Nanobody substitutions against SecB

The starting design was a 126-residue nanobody modelled against strands and adjoining loops of the preprotein translocase subunit SecB from Lachnospiraceae.

Target: MVSSFQFSNPSLLKLSFALNNGFETEDASQINISLESHVETQPGPEKNSAVVVLNLLIGKKDDSSPFFIEAEEAALFRWNPEKVDAEHSEKLLKQNAPALLLSYLRPTISLITSASPYAAYDIPFMNFTE

Starting design: QVQLQESGGGLVQAGGSLTLSCAVSGLTSSSAAVGWFRQAPGKEREFVAAIRWSVGSTYYTDSVKGRFTISRDNAKNTVFLQMNSLKPEDTAVYYCAAVQYLLLPYVADPGYYNYWGQGTQVTVSS

This is the structural model for those sequences.
């Protein structure tokens, strides 16, 4: 059965990748890469719609990290107001929508990092409940 | 938050020119856009032109291509609509509108823009 919460037009809004040429490690299997996320919501064309934007920062711009990545994905989300009330829609936009957007970023991040001198970076599970 | 103020409307004879201005504040996203829409009496609001805030890409409705130019000043606080070869059918209230995150398929959809100015009247006499 198709969900009462739907999306359209998933779009990559920003993608940047840069190596930190001064990064050095004695153990490539132990590279620790930081991950930050930011979520924003913009009202859509209808009352029961919104654009959700997920921004990821992966690594640091200095030599403590092998690379730095910024990525931004967005989509328009819509829901059936007869089945999803205001409190429920707020939760879906803050949790389910970012999780969906992350699913579009995962293969992109894996692909670009696999082209680097390092092993592909796979984004871990992320908690959007807070 | 985002604020928009139009200016530059007025009365002009057919074949004439007019420049509209929109003072913009509060746009923070590299994906933001500013658009011009117009509404003639008894008609629905229609898309005229838009510009992407950071990269400067422009979009036009077919009826104004080659006659209208949308641009942004170097201070990046003002959007202009240069209207040349004006026709009586260009008579309308012109609205400046903005959105923080443009998804390109919606560039011409007025419902997609979250912020609107008060509008400025343009009247083209024959």
């Amino acid at each position: 059965m198709v969900s009462s919460f739907q999306f359209s037009n998933p779009s990559l809004l920003k993608l940047s990748f840069a190596l930190n040429n001064g990064f050095e490690t004695e153990d490539a299997s132990q590279i620790n890469i930081s991950l930050e996320s930011h979520v924003e919501t913009q009202p859509g064309p209808e009352k029961n719609s919104a654009v959700v934007v997920l921004n990821l920062l992966i690594g640091k711009k200095d030599d403590s990290s092998p690379f730095f990545i910024e990525a931004e994905e967005a989509a328009l989300f819509r829901w059936n107001p007869e089945k999803v009330d205001a409190e429920h829609s707020e939760k879906l936009l803050k949790q389910n929508a970012p999780a969906l957007l992350l699913s579009y970023l995962r293969p992109t991040i894996s692909l670009i990092t696999s082209a680097s001198p390092y092993a592909a970076y796979d984004i871990p599970f992320m908690n959007f409940t807070e | 938050q985002v604020q928009l103020q139009e200016s530059g409307g007025g009365l002009v004879q057919a074949g004439g020119s007019l420049t509209l201005s929109c003072a913009v504040s509060g746009l923070t996203s590299s994906s933001a856009a500013v658009g011009w829409f117009r509404q003639a009496p008894g008609k629905e609001r229609e898309f005229v032109a838009a510009i992407r805030w950071s990269v400067g890409s422009t979009y036009y409705t077919d009826s104004v291509k080659g006659r209208f130019t949308i641009s942004r000043d170097n201070a990046k606080n003002t959007v202009f609509l240069q209207m040349n070869s004006l026709k009586p059918e260009d008579t309308a209230v012109y609205y400046c509108a903005a959105v923080q995150y443009l998804l390109l398929p919606y560039v011409a959809d007025p419902g997609y823009y979250n912020y609107w100015g008060q509008g400025t009247q343009v009247t083209v006499s024959s």

All structures and binding outcomes here were computed predictions, not measurements. Numbering is sequential along each chain, not by an antibody scheme.

The binder's CDR3 loop made most contacts: Tyr101 lay against target Leu13, Glu40, Gln42 and Val53, and Leu103 against target Val51 and Ala75. Each mutant was compared with the template, the best design so far, which changed only where stated. All substitutions were in the binder, and those at positions 100 to 114 lay in CDR3.

1. Serine 31, in CDR1 against target Leu13, was changed to phenylalanine. The mutant was predicted to bind far worse. It could not be placed reliably, perhaps because the ring needed more room than this site offered.

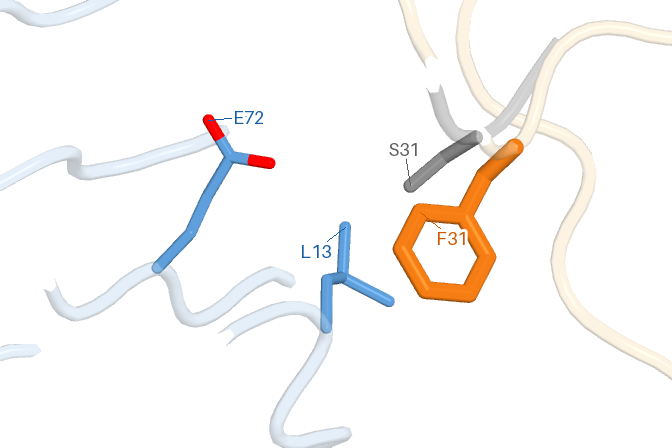
Serine 31 to phenylalanine near target Leu13 and Glu72, with the old side chain gray, the new one orange and target residues blue. Only one of the repeated predictions is pictured each time, with dashes for its possible hydrogen bonds; the discussion ignores those that don't recur across predictions.

2. Glutamine 100 went to asparagine, leucine 104 to proline and tyrosine 112 to phenylalanine. Gln100 had made a backbone hydrogen bond to target Gln42, Leu104 had no stable contact, and Tyr112 had touched target Val51. Predicted affinity rose, and this became the template. Asn100 and Pro104 only grazed the target, but Phe112 met target Pro45, Val51 and Leu76. Binder Ser31 gained a hydrogen bond to target Glu72, and Leu103 reached target Ala74 and Leu76. Removing the hydroxyl plausibly suited the nonpolar patch, though no substitution was isolated.

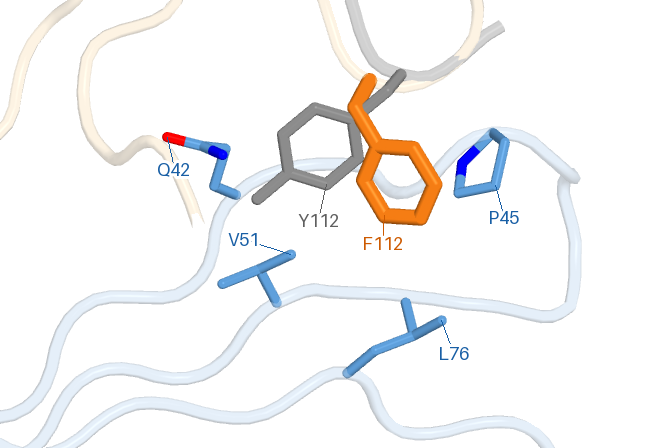
Tyrosine 112 to phenylalanine, with target Gln42, Pro45, Val51 and Leu76.

3. Asparagine 100 went to glutamine, proline 105 to glutamate and phenylalanine 112 to aspartate. They had respectively grazed target Gln42, touched target Asn9 and covered the nonpolar patch. The prediction was a loss. Glu105 hydrogen-bonded to Asn9, but Asp112 only brushed Pro45, and binder Ser30 and Ser31 lost hydrogen bonds to target Lys14 and Glu72. A charge probably suited the patch poorly.

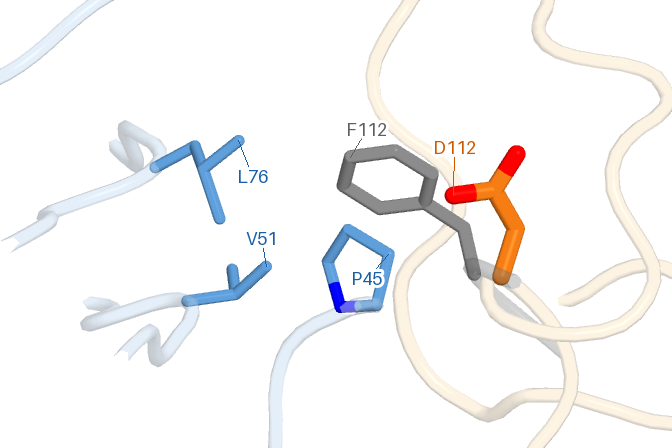
Phenylalanine 112 to aspartate, with target Pro45, Val51 and Leu76.

4. Asparagine 100, which grazed target Gln42, was changed to glutamate. Modelled binding was comparable. Glu100 made equally slight contact, which may explain why its charge was tolerated.

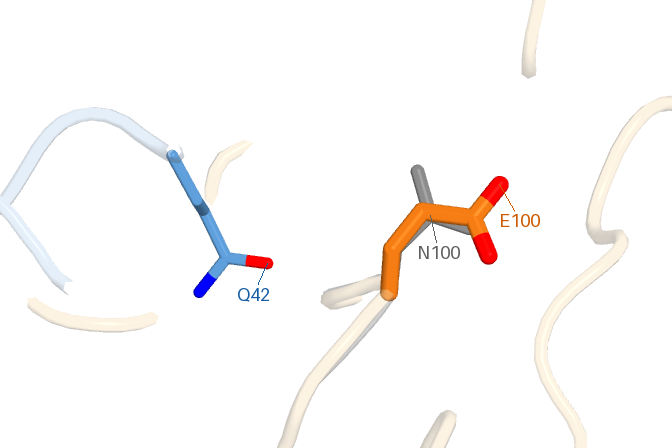
Asparagine 100 to glutamate, with target Gln42.

5. Serine 31 went to arginine, valine 107 to isoleucine and asparagine 114 to glutamine. Ser31 had contacted target Leu13 and Glu72, Val107 had no lasting partner, and Asn114 had hydrogen-bonded to the backbone of target Pro43. Predicted engagement faded sharply. No dependable pose emerged; crowding at position 31 was one possible cause.

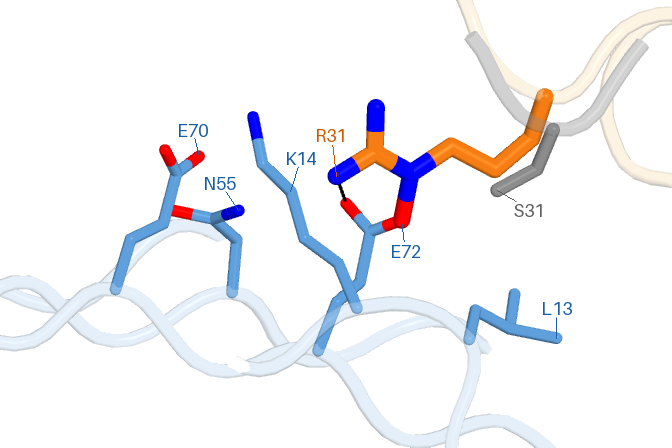
Serine 31 to arginine, with target Leu13, Lys14, Asn55, Glu70 and Glu72.

6. Valine 55, in CDR2 and without stable target contact, was changed to aspartate. The mutant was predicted to bind better and became the template. Asp55 had no lasting partner either, so contacts did not explain the gain.

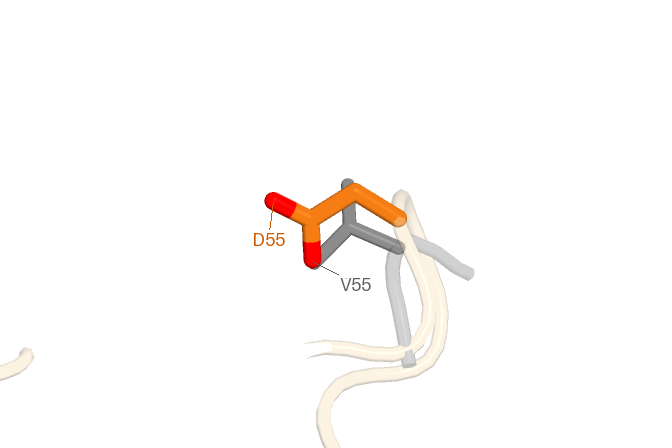
Valine 55 to aspartate, with no target residue close enough to draw.

7. Asparagine 100 went to glutamine, leucine 102 to proline and phenylalanine 112 to tyrosine. The first two had brushed target Gln42 and Leu13, while Phe112 had covered the nonpolar patch. Computed affinity fell steeply, and the binder's placement was uncertain. Gln100 and Tyr112 had both been accommodated in the starting design, so proline may have compounded the cost of reverting them.

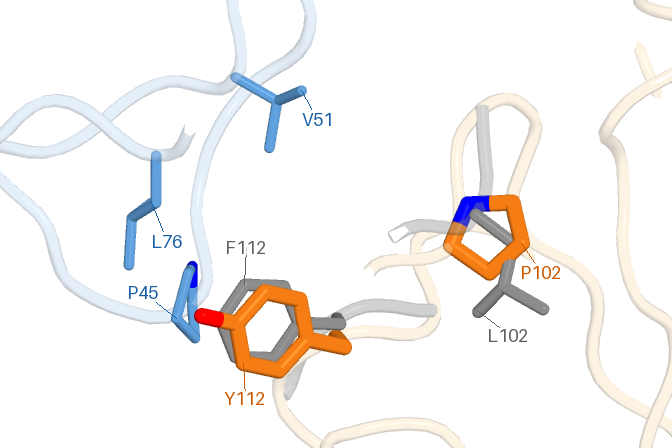
Phenylalanine 112 to tyrosine and leucine 102 to proline, with target Pro45, Val51 and Leu76.

8. Tyrosine 106 went to serine, glycine 111 to tyrosine and asparagine 114 to isoleucine. Tyr106 had hydrogen-bonded to target Ser8 and Asn9, Gly111 had skimmed target Gly44 and Pro45, and Asn114 had bonded to target Pro43. The prediction was a large loss. Tyr111 and Ile114 settled against the target loop around Pro45, with Tyr111 bonding to target Glu46, but Ser106 lost contact and both CDR1 hydrogen bonds disappeared. The new contacts apparently could not compensate.

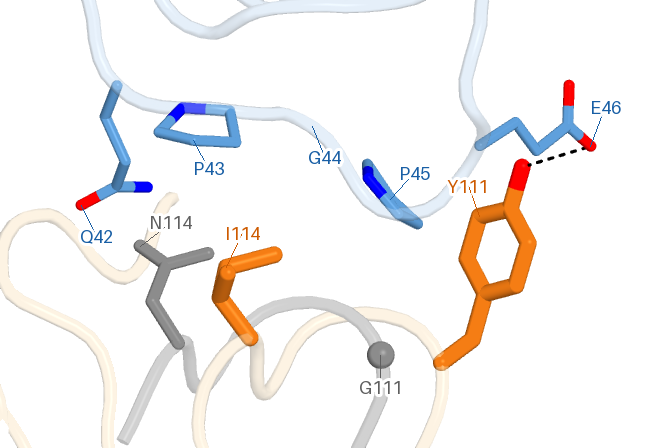
Asparagine 114 to isoleucine and glycine 111 to tyrosine, with target Gln42 through Glu46.

9. Leucine 102, lightly touching target Leu13, was changed to proline. Binding was expected to be poorer. The light contact persisted, so the cost may have come from proline restricting the loop's backbone.

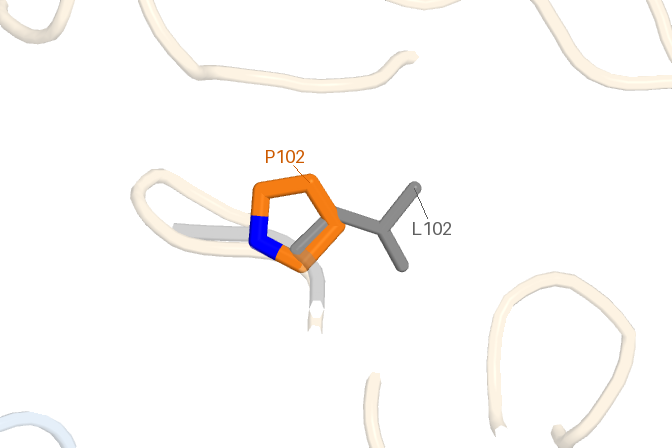
Leucine 102 to proline, with no target residue close enough to draw.

10. Asparagine 100, at the edge of target Gln42, was changed to phenylalanine. Modelled engagement weakened. The ring also only grazed Gln42, perhaps leaving a hydrophobic group with little to bury against.

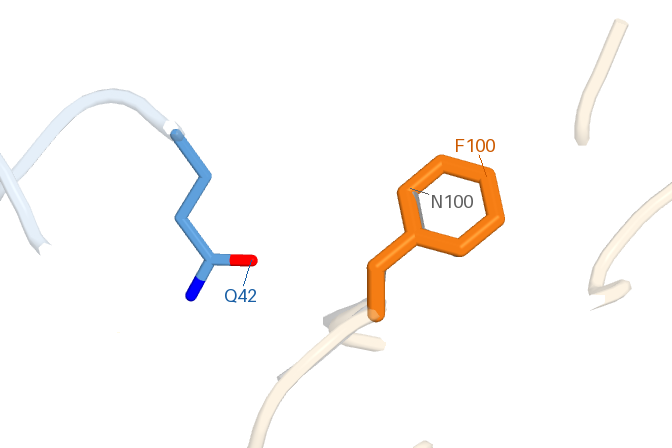
Asparagine 100 to phenylalanine, with target Gln42.

11. Arginine 52 in CDR2 went to asparagine, proline 104 to arginine and asparagine 114 to glutamine. Arg52 had no stable contact, Pro104 had skimmed target Ser11 and Leu13, and Asn114 had bonded to target Pro43. The mutant was predicted to bind far worse. Neither Asn52 nor Arg104 held a contact, and Gln114 rested on target Gln42 without the backbone bond. Losing that bond or proline's rigidity may have contributed.

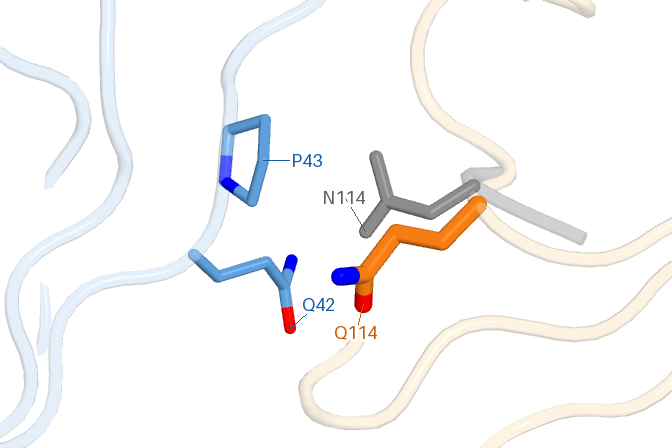
Asparagine 114 to glutamine, with target Gln42 and Pro43.

12. Serine 30 went to tyrosine, tyrosine 101 to serine and glycine 111 to glutamate. Ser30 had bonded to target Lys14, Tyr101 had spanned target Leu13, Glu40, Gln42, Val53 and Glu72, and Gly111 had skimmed the target loop. Predicted affinity dropped greatly. No reliable pose remained; removing the broadly contacting Tyr101 ring was a plausible cause, though not tested alone.

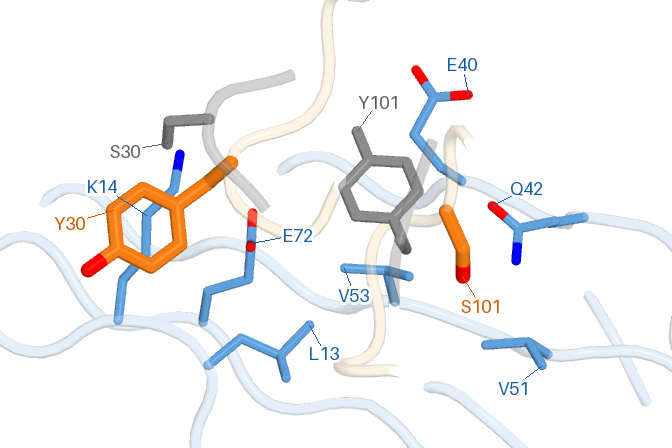
Tyrosine 101 to serine and serine 30 to tyrosine, laid onto the earlier design's pose, with target residues including Leu13, Lys14, Gln42 and Glu72.

13. Serine 31 went to glycine, proline 105 to valine and asparagine 114 to serine. Their target partners had been Leu13 and Glu72, Asn9, and Pro43, respectively. The computed result was a large loss. Val105 still met Asn9, but Gly31 and Ser114 disengaged, and binder Tyr101 lost Leu13 and Glu72. The shortened residues probably could not reach their partners.

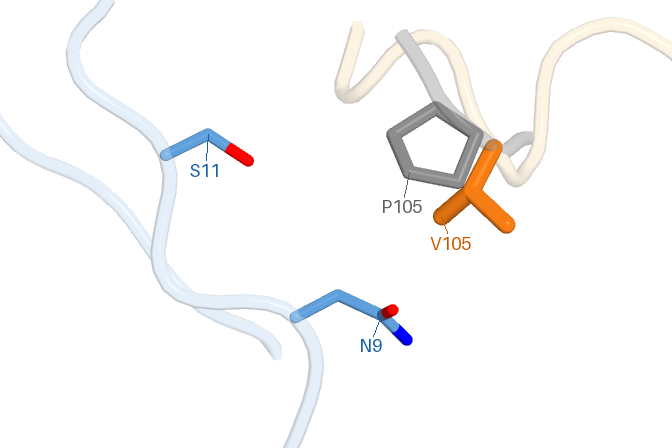
Proline 105 to valine, with target Asn9 and Ser11.

14. Tyrosine 106 went to leucine, glycine 111 to phenylalanine and phenylalanine 112 to isoleucine. They had respectively bonded to target Ser8 and Asn9, skimmed the target loop and covered the nonpolar patch. Binding was expected to be much poorer. Leu106 touched target Leu76 and Phe111 target Pro45, but Ile112 made only glancing contacts. Hydrophobicity alone apparently replaced neither the hydrogen bonds nor the flat ring's fit.

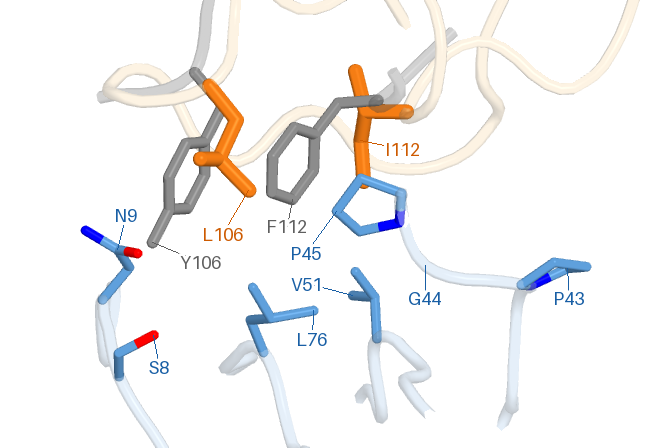
Phenylalanine 112 to isoleucine and tyrosine 106 to leucine, with target residues including Ser8, Asn9, Pro45, Val51 and Leu76.

15. Phenylalanine 112, against target Pro45, Val51 and Leu76, was changed to serine. Predicted engagement fell sharply. Ser112 only brushed Pro45, and binder Tyr101 lost target Leu13 and Glu72. This single substitution suggested that the ring both covered the patch and steadied the rest of CDR3.

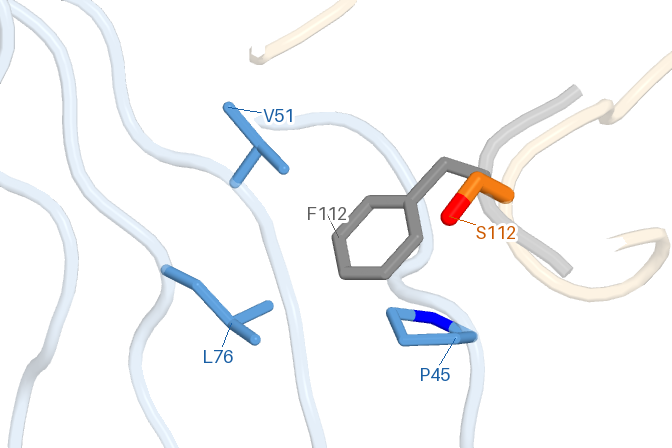
Phenylalanine 112 to serine, with target Pro45, Val51 and Leu76.

16. Aspartate 55 went to serine, asparagine 100 to glutamate and phenylalanine 112 to methionine. Asp55 had no stable contact, Asn100 had grazed target Gln42, and Phe112 had covered the patch. The mutant was predicted to bind worse. Met112 kept target Pro45 and Val51 but missed Leu76, and binder Ser30 lost its hydrogen bond. Glu100 alone had been neutral, so incomplete coverage or losing Asp55 seemed likelier causes.

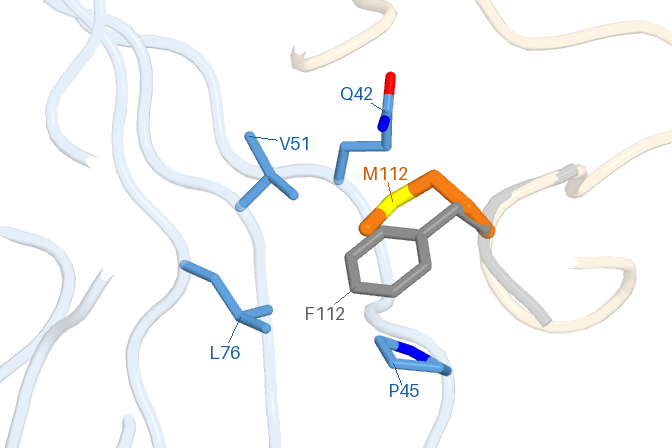
Phenylalanine 112 to methionine, with target Gln42, Pro45, Val51 and Leu76.

17. Proline 105, against target Asn9, was changed to valine. Predicted affinity rose, and this became the template. Val105 kept that contact while binder Leu103 lost target Leu76, so contacts did not explain the gain. The loss in mutant 13 therefore probably arose from its other substitutions.

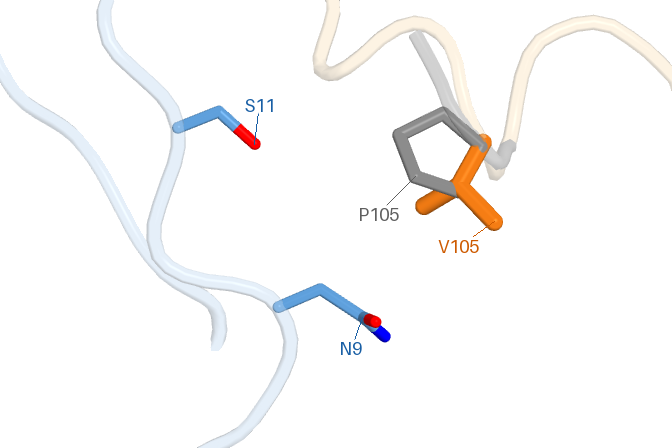
Proline 105 to valine, with target Asn9 and Ser11.

Mutant 17 was the best design, with predicted binding far better than at the start. It carried valine 55 to aspartate, glutamine 100 to asparagine, leucine 104 to proline, proline 105 to valine and tyrosine 112 to phenylalanine.

Final design: QVQLQESGGGLVQAGGSLTLSCAVSGLTSSSAAVGWFRQAPGKEREFVAAIRWSDGSTYYTDSVKGRFTISRDNAKNTVFLQMNSLKPEDTAVYYCAAVNYLLPVYVADPGFYNYWGQGTQVTVSS

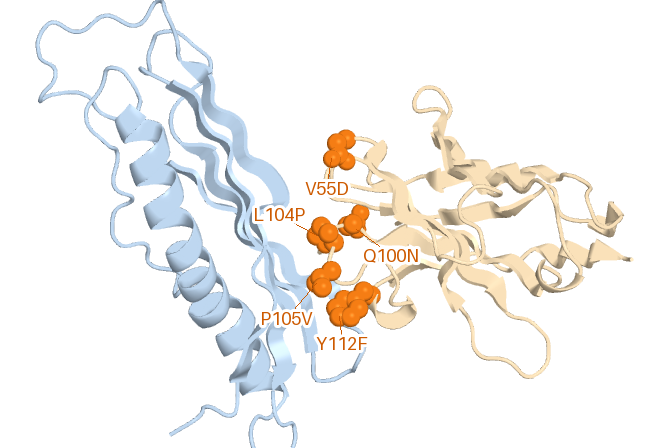
The final complex, with the target pale blue, the binder pale orange and side chains that differ from the start as orange spheres.

The predictions favored a binder with aromatic and nonpolar CDR3 side chains spread across the target's strands: Phe112 on Pro45, Val51 and Leu76, Tyr101 across Leu13, Val53 and their polar neighbours, Leu103 on Val51, Ala74 and Ala75, and Tyr106 hydrogen-bonded to Asn9. Small polar residues completed the interface, with Ser30, Ser31 and Asn114 bonding to target Lys14, Glu72 and the Pro43 backbone. Of these positions, only 31 and 112 were tested singly. The predictions also favored Asp55 and Val105, for unclear reasons. They disfavored bulk at 31, phenylalanine at 100, proline at 102 and small or charged residues at 112, as well as combinations that traded existing hydrogen bonds for extra hydrophobic contact.